# Editing a nanobody against an AAA+ ATPase

The target, an ORC1/DEAH AAA+ ATPase domain-containing protein from Pseudomonadota: MMRTKIVPVSNVARLSAASEALLDRAAGMPGMGLIHGDTGLGKTTAVTWLITRNNGVYVRALSTTTPSSLLRTIARELDLDPRPSNVETVEAIVQRLAETGRPLFVDEADYLVNRAALVETLRDIHDLATVPVVLIGMAGIQRKIKARQQLTGRIAQWVEFQPATREDVRLLAQHLAEVEIDDALLGALHEATHGSMRLAVVGLSHIEARAKAKGQKRIGLADWPAGTNFFFGDAPRRPAKAA

The starting binder, a 126-residue nanobody (VHH): DVQLVESGGGLVQAGGSLRLSCAASGFTFFLDNMYWGRQAPGKGREWVSGIIVELLLTAYASSVKGRFTISRDNAKNTLYLQMNNLKPEDTALYYCVKDKGGFPLLPHRFDRFGYWGQGTQVTVSS

The predicted pose of the binder on its target:
């Protein structure tokens, strides 16, 4: 056994636990999930990891998505030709999902949850194939979903991505930085990030660069002059509305 | 300029092992998600493995899970892929990949958004 293991950050730990609960659920238990949260909290990256880990089927909704286009997209991701009708296409999708056990992930679900036909299509796929169906959306989507009784009874796992904790920043420093960074400096960094994991990584890079420039193996708040920007230069860019 | 230089490929018998290296420059290696991709003869590019920095995660394609290990050495700006129990179907040109614009690369859209090295050939004989 390795003596030091990589411990996932808090949002990923919660996501992993929810995913395991859906996959290992007892027969007859609801198998839908909701992942939601603001941009910049690592949601898209964590979902990408989860899809890869579970051999998931990934589709993204658009404002122009219709039941026909949603089904066509799902079929394509399953290497199926669409059938002449939506009913036949659903049947083919359900058969392939049931055979493979692959979970279905639907991103940008904000475009879908107010549209009864799309909601019912996803509910039917889940009910018939019995594979997990996970919706992914922005903060606030959970309220819209709670208004949809055909979904709320089926969503067993609700995961809200939260801002990074002080412990998340400590874990990043422990695994990424070669220099030792004291708790006071990590706390100041955490506050400056406002919970952004990407900004935490940037700040750690700059702290380490400063320590190495001075030949220090350990750096603390006393070594970080008041007013020094943790994110000197351009902060890492975040894709607009990418999640 | 982003530069990614892969090495460590070669000819190996089935069941054998290789370690690939990728020397990276032209960006802040510490900050970026890094991946290995591959392309078998006559096939499209396939995502193999990745490190997701801000989440402290590694990920693997199902075809290589349990046999391949991705790692990085930030002091040397080097990405590694330890490949064990190699099979003939692992024969491919292996690429080191940096994401483009900070968006994580989805396995089914892997070839659309990344800086790719020139690759290193791995050939596994039966």

The site is mostly helical. The binder's CDR2 loop reaches a largely hydrophobic surface that includes the target's Val9, Val12, Trp49, Leu172 and Leu176. CDR1 lies by the target's Val201 and Val202, and CDR3 by its Thr48, Thr52 and Tyr58. Numbering is sequential along each chain, with no antibody scheme applied.

All structures and binding outcomes here are computed, not measured. Each trial makes swaps in the binder and is compared with the parent sequence, the best design up to that point.

## Trial 1: F30N+L55G

F30N+L55G is predicted to bind much worse. In the parent, Phe30 of CDR1 rests against the target's Leu176, Val201, Leu204 and Ser205, while Leu55 of CDR2 fits among its Val9, Val12, Thr45 and Ala46. The variant cannot be placed reliably. Both swaps remove hydrophobic surface, a plausible cause, but their effects cannot be separated here.

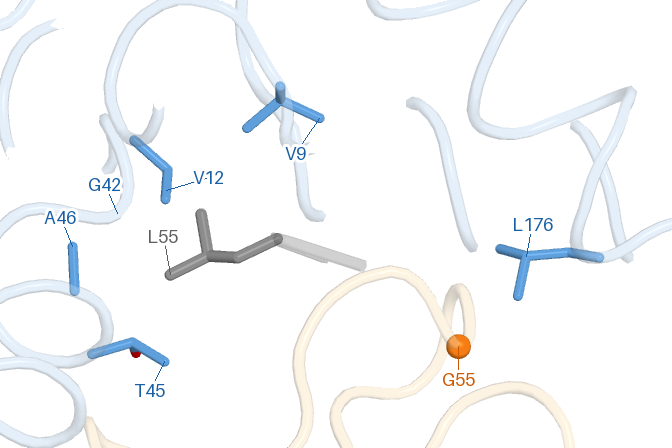
L55G near the target's Val9, Val12, Thr45 and Ala46, with the old side chain gray, the new one orange and target residues blue. Each close-up shows one of several predicted models, with close polar atoms joined by dashes; only those that persist from model to model count as bonds in the text.

## Trial 2: L31E+R109Y

With L31E+R109Y, predicted affinity decreases. The binder adopts a different pose, in which position 31 trades contact with the target's Val201 and Val202 for a backbone hydrogen bond to its Arg198. In CDR3, Tyr109 removes a like-charge pairing with the target's Arg60 but finds no steady partner. The lost hydrophobic contact or the new pose may outweigh that relief, and the parent stays.

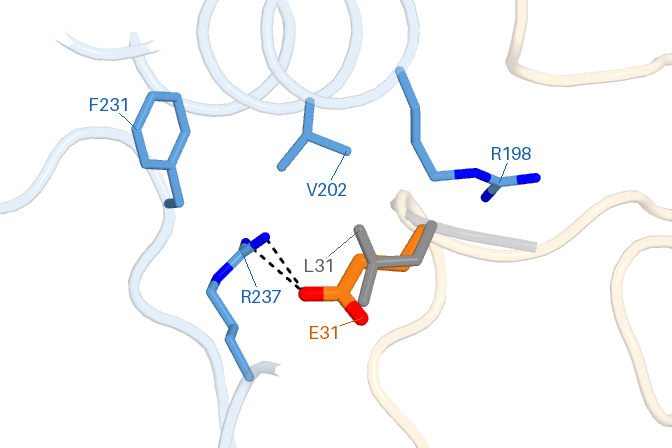
L31E near the target's Arg198 and Val202, with the old binder laid onto the new pose.

## Trial 3: I52A+E54N

I52A+E54N comes out far behind in the prediction, with no dependable model of the complex. Both swaps are in CDR2. Ile52 lies against the target's Thr45 and Trp49, while Glu54 touches its Met197 and forms a salt bridge with Arg198. Alanine has less reach and asparagine has no charge, so either could loosen the loop's hold.

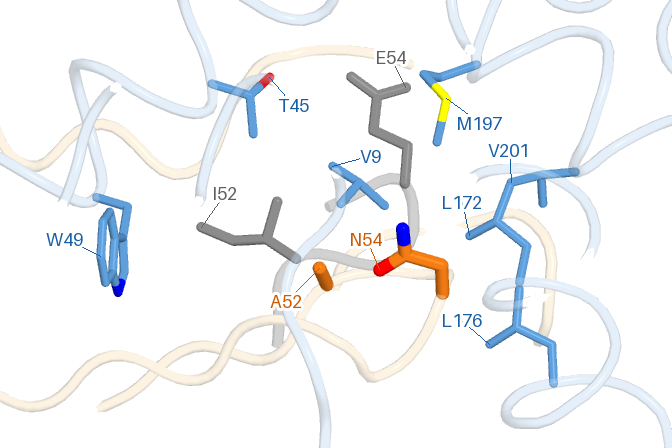
I52A+E54N on the earlier pose, near the target's Thr45, Trp49 and Met197.

## Trial 4: L31E+L56G

The predicted effect of L31E+L56G is strongly negative, and the variant's position is uncertain. Besides replacing the leucine next to the target's Val201 and Val202, it strips the side chain from CDR2's Leu56, which nestles among the target's Val9, Leu171, Leu172, His175 and Leu176. Glycine would probably leave that pocket empty and make the loop more flexible.

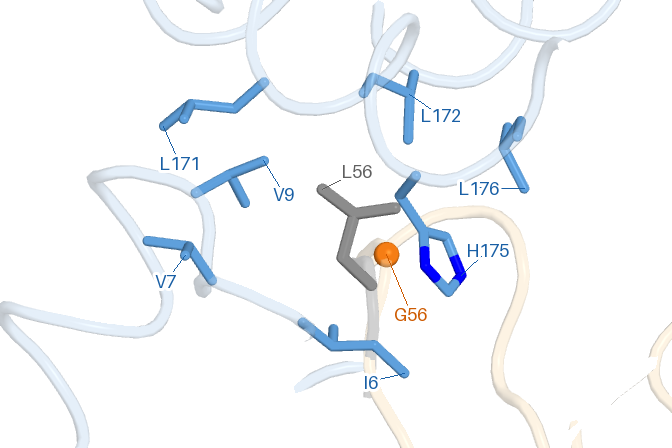
L56G beside the target's Val9, Leu171, Leu172, His175 and Leu176.

## Trial 5: T28Y+L31M+L56R

T28Y+L31M+L56R is predicted to bind far more weakly, and no trustworthy pose emerges. Thr28 in CDR1 only grazes the target's Ser205, and methionine keeps position 31 hydrophobic. Arginine at 56 is the likeliest culprit, since it brings a charge to a leucine-lined pocket, though the trial does not isolate it.

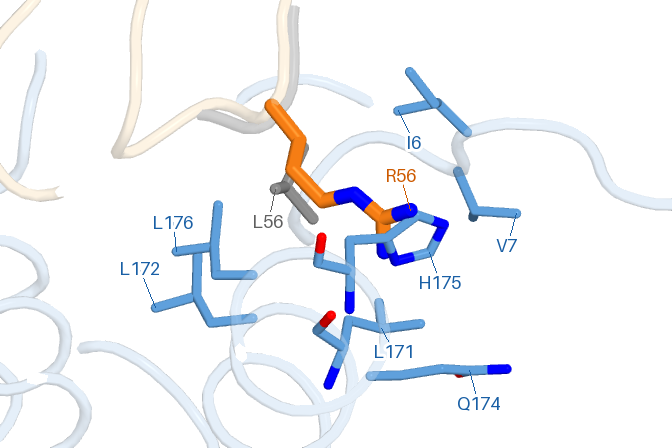
L56R on the earlier pose, near the target's Leu171, Leu172, His175 and Leu176.

## Trial 6: P104S+L106T+P107H

P104S+L106T+P107H leaves predicted affinity about unchanged. These CDR3 positions go from firm contact with the target's Thr45, Thr48, Thr52 and Tyr58 to light touches on its Thr48, Thr52, Asn55 and Glu77.

As the pose shifts, the binder's Leu31 and Leu55 gain backbone hydrogen bonds to the target's Arg198 and Val9, while Thr58 loses its bond to the target's Trp49. Gains and losses may roughly cancel, and the swaps are not kept.

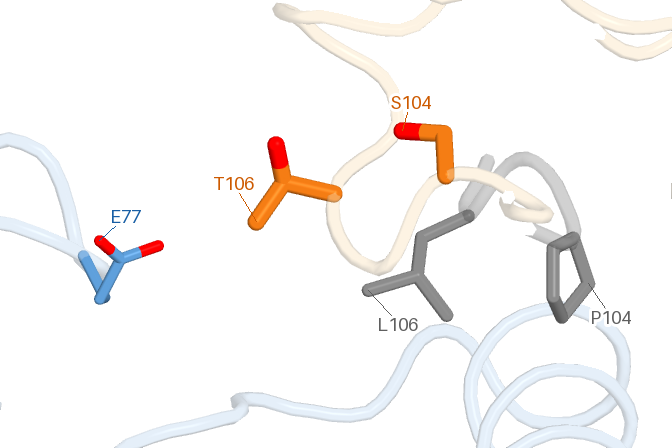
L106T and P104S with the target's Glu77, the old binder laid onto the new pose.

## Trial 7: L31E+I52Y

L31E+I52Y is predicted to bind better and becomes the parent sequence. Glu31 leaves the target's Val201 and Val202 and forms both a backbone hydrogen bond and a salt bridge with its Arg198. Tyr52 keeps contact with the target's Thr45 and meets Thr48 in place of Trp49. The pose shifts, moving the binder's Phe30 onto the target's Val202 and His206.

An acid suits the nearby arginine, and a tyrosine ring offers a broad packing surface. However, L31E also appeared in two losing variants, so its value may depend on its companions, and the credit belongs to the pair.

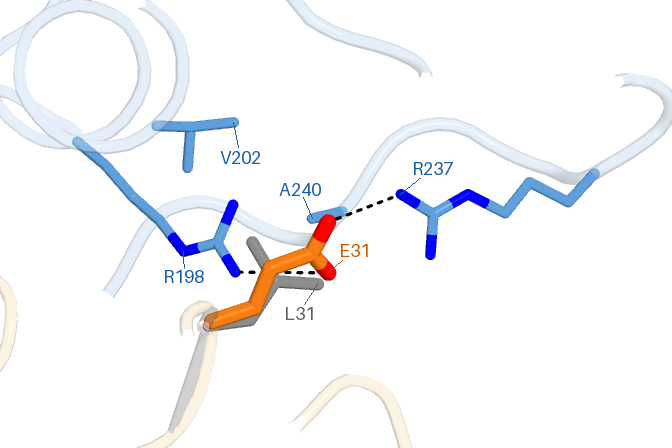
L31E near the target's Arg198 and Val202, with the old binder laid onto the new pose.

## Trial 8: L56M+L57H

Predicted affinity decreases sharply with L56M+L57H, and the binder has no well-defined placement. In the new parent, Leu56 contacts the target's Val7, Leu172, His175, Leu176 and Val201, and Leu57 meets its Ile6, Thr45, Thr48 and Trp49. Methionine is hydrophobic but unbranched, and histidine is more polar, so a poorer fit at either position could be responsible.

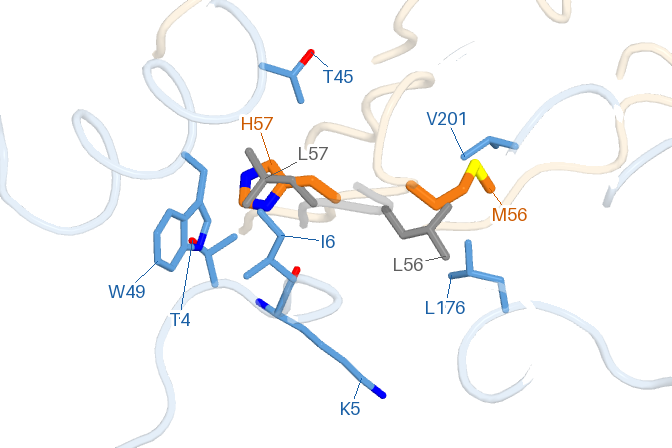
L56M+L57H near the target's Ile6, Trp49, Leu176 and Val201.

## Trial 9: F30N+L106I

F30N+L106I comes out about level in the prediction, so the parent stays. Where Phe30 lay against the target's Val202 and His206, Asn30 just brushes Ser205 and His206. Ile106 keeps the target's Thr48 and Tyr58 but loses Ile51. The ring at 30 seems dispensable in this parent, which points toward L55G as the larger problem in trial 1, although the background differs.

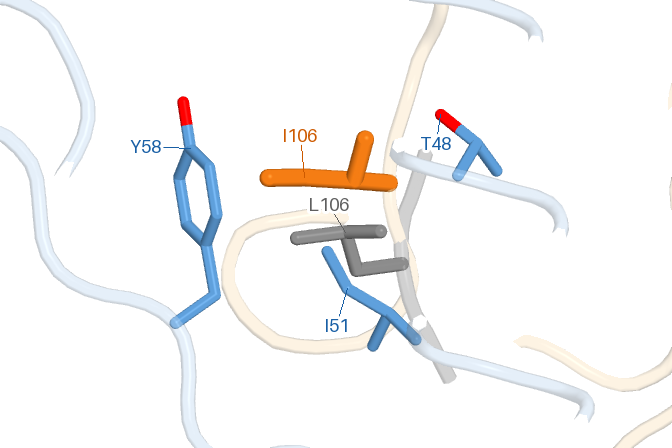
L106I beside the target's Thr48, Ile51 and Tyr58.

## Trial 10: L57G+P107Y

L57G+P107Y is predicted to bind much more weakly, with no credible pose. Glycine removes the side chain that meets the target's Ile6, Thr45, Thr48 and Trp49. Pro107 makes only slight contact with the target's Thr52 and was replaced without a clear cost in trial 6. The loss of Leu57 is therefore the more likely cause, though a bulky tyrosine could contribute.

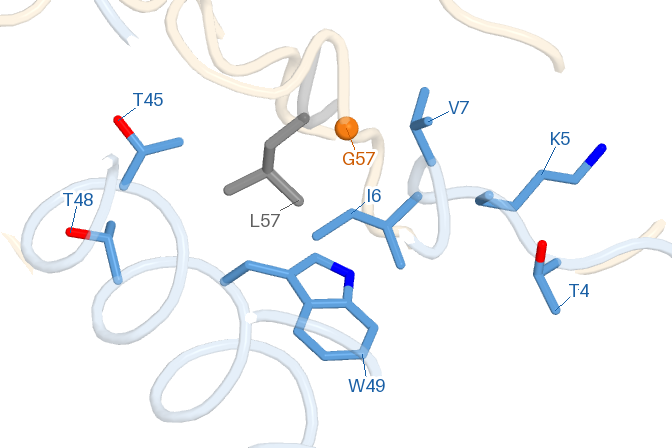
L57G near the target's Ile6, Thr45, Thr48 and Trp49.

## Trial 11: Y52L+L55D+L56I

For Y52L+L55D+L56I, the predicted effect is heavily negative, and the complex cannot be modelled with confidence. The parent's Leu55 is surrounded by the target's Ile6, Val12, Gly42, Thr45, Ala46 and Met197, with a backbone hydrogen bond to Val7. Burying aspartate there would probably be costly. The variant also removes the ring by the target's Thr45 and Thr48 and changes the branching at 56, so the blame may be shared.

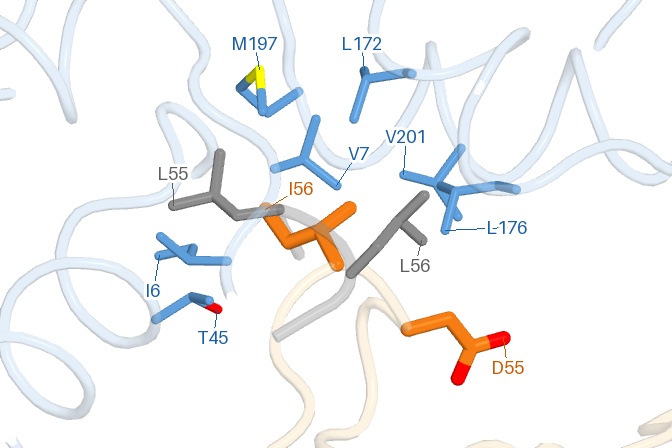
L55D and L56I near the target's Ile6, Thr45, Leu172 and Leu176.

## Trial 12: E54S+L55E

E54S+L55E falls far behind in the prediction and yields no reliable structure. Glu54 hydrogen-bonds to the target's Thr45 and lies against its Arg198, contacts that a short serine may not reach. Glutamate at 55 puts a charge into the leucine's mostly nonpolar surroundings, which probably suit it no better than aspartate.

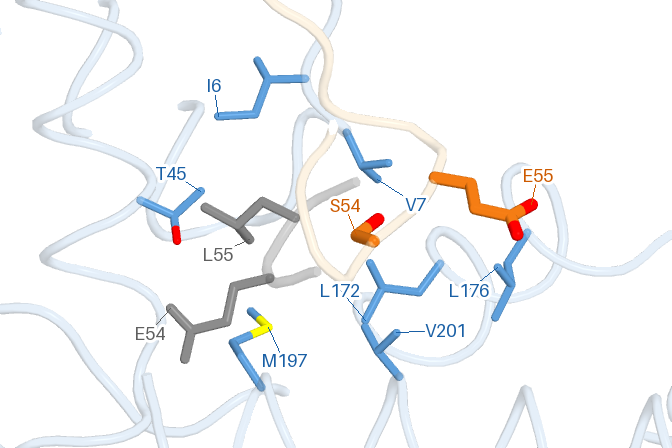
E54S+L55E on the earlier pose, near the target's Ile6, Thr45 and Met197.

## Trial 13: Y52G+D111G

Y52G+D111G is predicted to bind far worse, leaving the binder's placement unresolved. Glycine at 52 gives up the ring's contact with the target's Thr45 and Thr48, the most direct explanation. Asp111 in CDR3 has no lasting target contact, but a glycine there could still unsettle the loop.

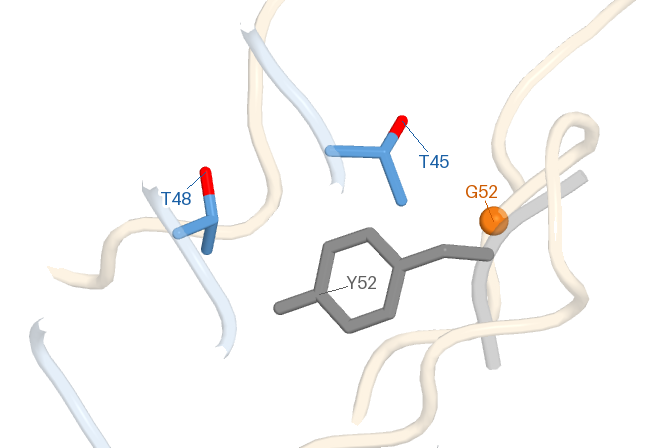
Y52G beside the target's Thr45 and Thr48.

## Trial 14: F30I+D99E+L105I

With F30I+D99E+L105I, predicted affinity increases, and all three swaps enter the parent sequence. Position 30 moves from the target's Val202 and His206 to its Ser205. In CDR3, Glu99 stays out of steady contact, while Ile105 gains a light touch on the target's Thr48.

The pose shifts, bringing the binder's Tyr52 from the target's Thr48 onto Trp49 and framework Trp47 onto the target's Thr52, while Leu55 loses the target's Ile6. The binder may sit better overall, but the contacts do not clearly explain the gain.

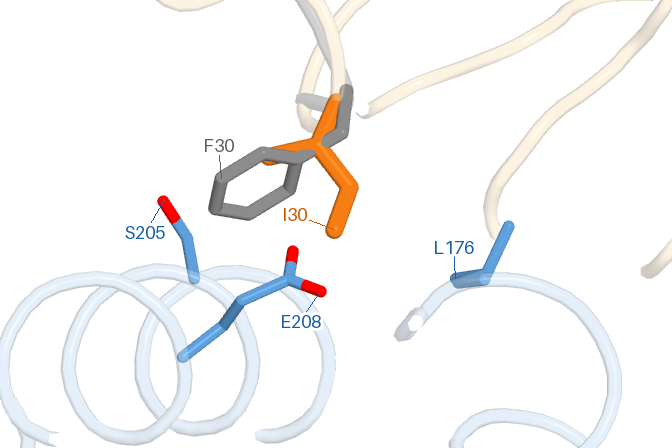
F30I near the target's Leu176, Ser205 and Glu208, with the old binder laid onto the new pose.

## Trial 15: L56F+L57Y

L56F+L57Y comes out a long way behind in the prediction. Phe56 keeps the target's Leu172 and His175 but exchanges Leu171 and Leu176 for Val7 and Val201. Tyr57 keeps the target's Trp49, leaves Val12 and spreads over Thr4, Lys5, Ile6, Thr45 and Thr48.

In the shifted pose, the binder's Tyr52 and Thr58 both lose their hold on the target's Trp49. The rings appear too large to seat as the leucines do, and the new contacts do not seem to compensate.

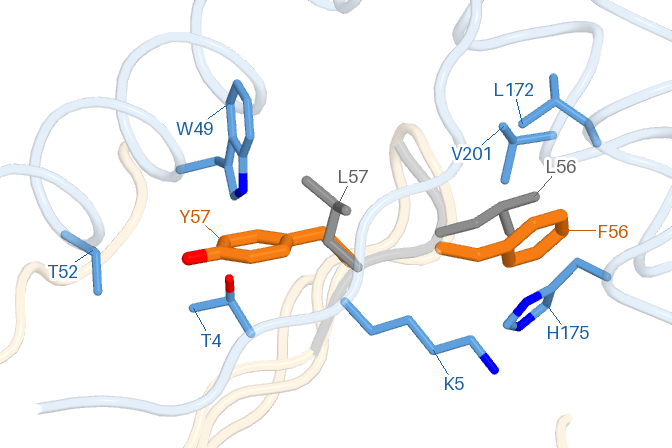
L56F+L57Y near the target's Trp49, Leu172 and His175, with the old binder laid onto the new pose.

## Trial 16: R109Y+F110L

R109Y+F110L is predicted to bind more tightly and is kept. Arg109, which by now forms a salt bridge with the target's Glu77, gives way to a tyrosine that hydrogen-bonds to the same residue. Position 110 has no steady target contact before or after. Elsewhere, the binder's Leu55 gains the target's Trp49, and His108 loses its hydrogen bond to Glu77.

These exchanges do not obviously account for the result. R109Y was part of a losing pair in trial 2, where it had no partner, so context probably matters.

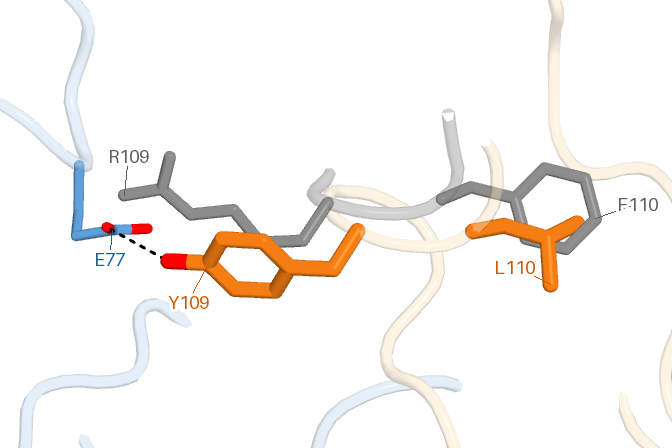
R109Y+F110L with the target's Glu77.

## The resulting design

The best design overall comes from trial 16. It carries F30I+L31E+I52Y+D99E+L105I+R109Y+F110L, has a confidently modelled interface and is predicted to bind far better than the starting nanobody.

Its sequence: DVQLVESGGGLVQAGGSLRLSCAASGFTFIEDNMYWGRQAPGKGREWVSGIYVELLLTAYASSVKGRFTISRDNAKNTLYLQMNNLKPEDTALYYCVKEKGGFPILPHYLDRFGYWGQGTQVTVSS

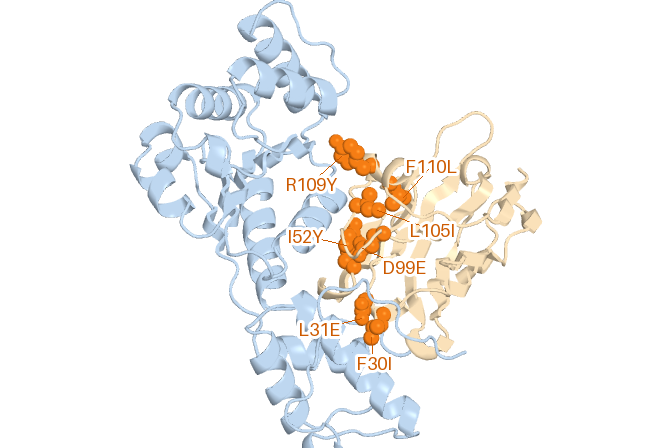
The whole final complex, with the target pale blue, the binder pale orange and side chains that differ from the start as orange spheres.

## What this target wants

The predictions favor keeping CDR2's run of leucines. Leu55 fits against the target's Val12, Thr45, Ala46 and Trp49, Leu56 occupies its Leu171, Leu172, His175 and Leu176 pocket, and Leu57 covers its Val12 and Trp49. Every variant that altered one of them is predicted to bind much worse, although each carried more than one swap.

Nearby, the models favor tyrosine at binder position 52, against the target's Thr45 and Trp49, and glutamate at 54, hydrogen-bonded to Thr45.

CDR1 and CDR3 appear more adaptable. Isoleucine at 30 suits the target's Leu176 and Ser205, and tyrosine at 109 offers a hydrogen bond to its Glu77. Glutamate at 31 is accepted, though it ends up against the target's Val201, Val202 and Ser205 without the earlier salt bridge.

The predictions favor exploring those outer loops while avoiding small side chains at 52 and 54, and avoiding glycine, charges or rings in place of the leucines at 55 to 57.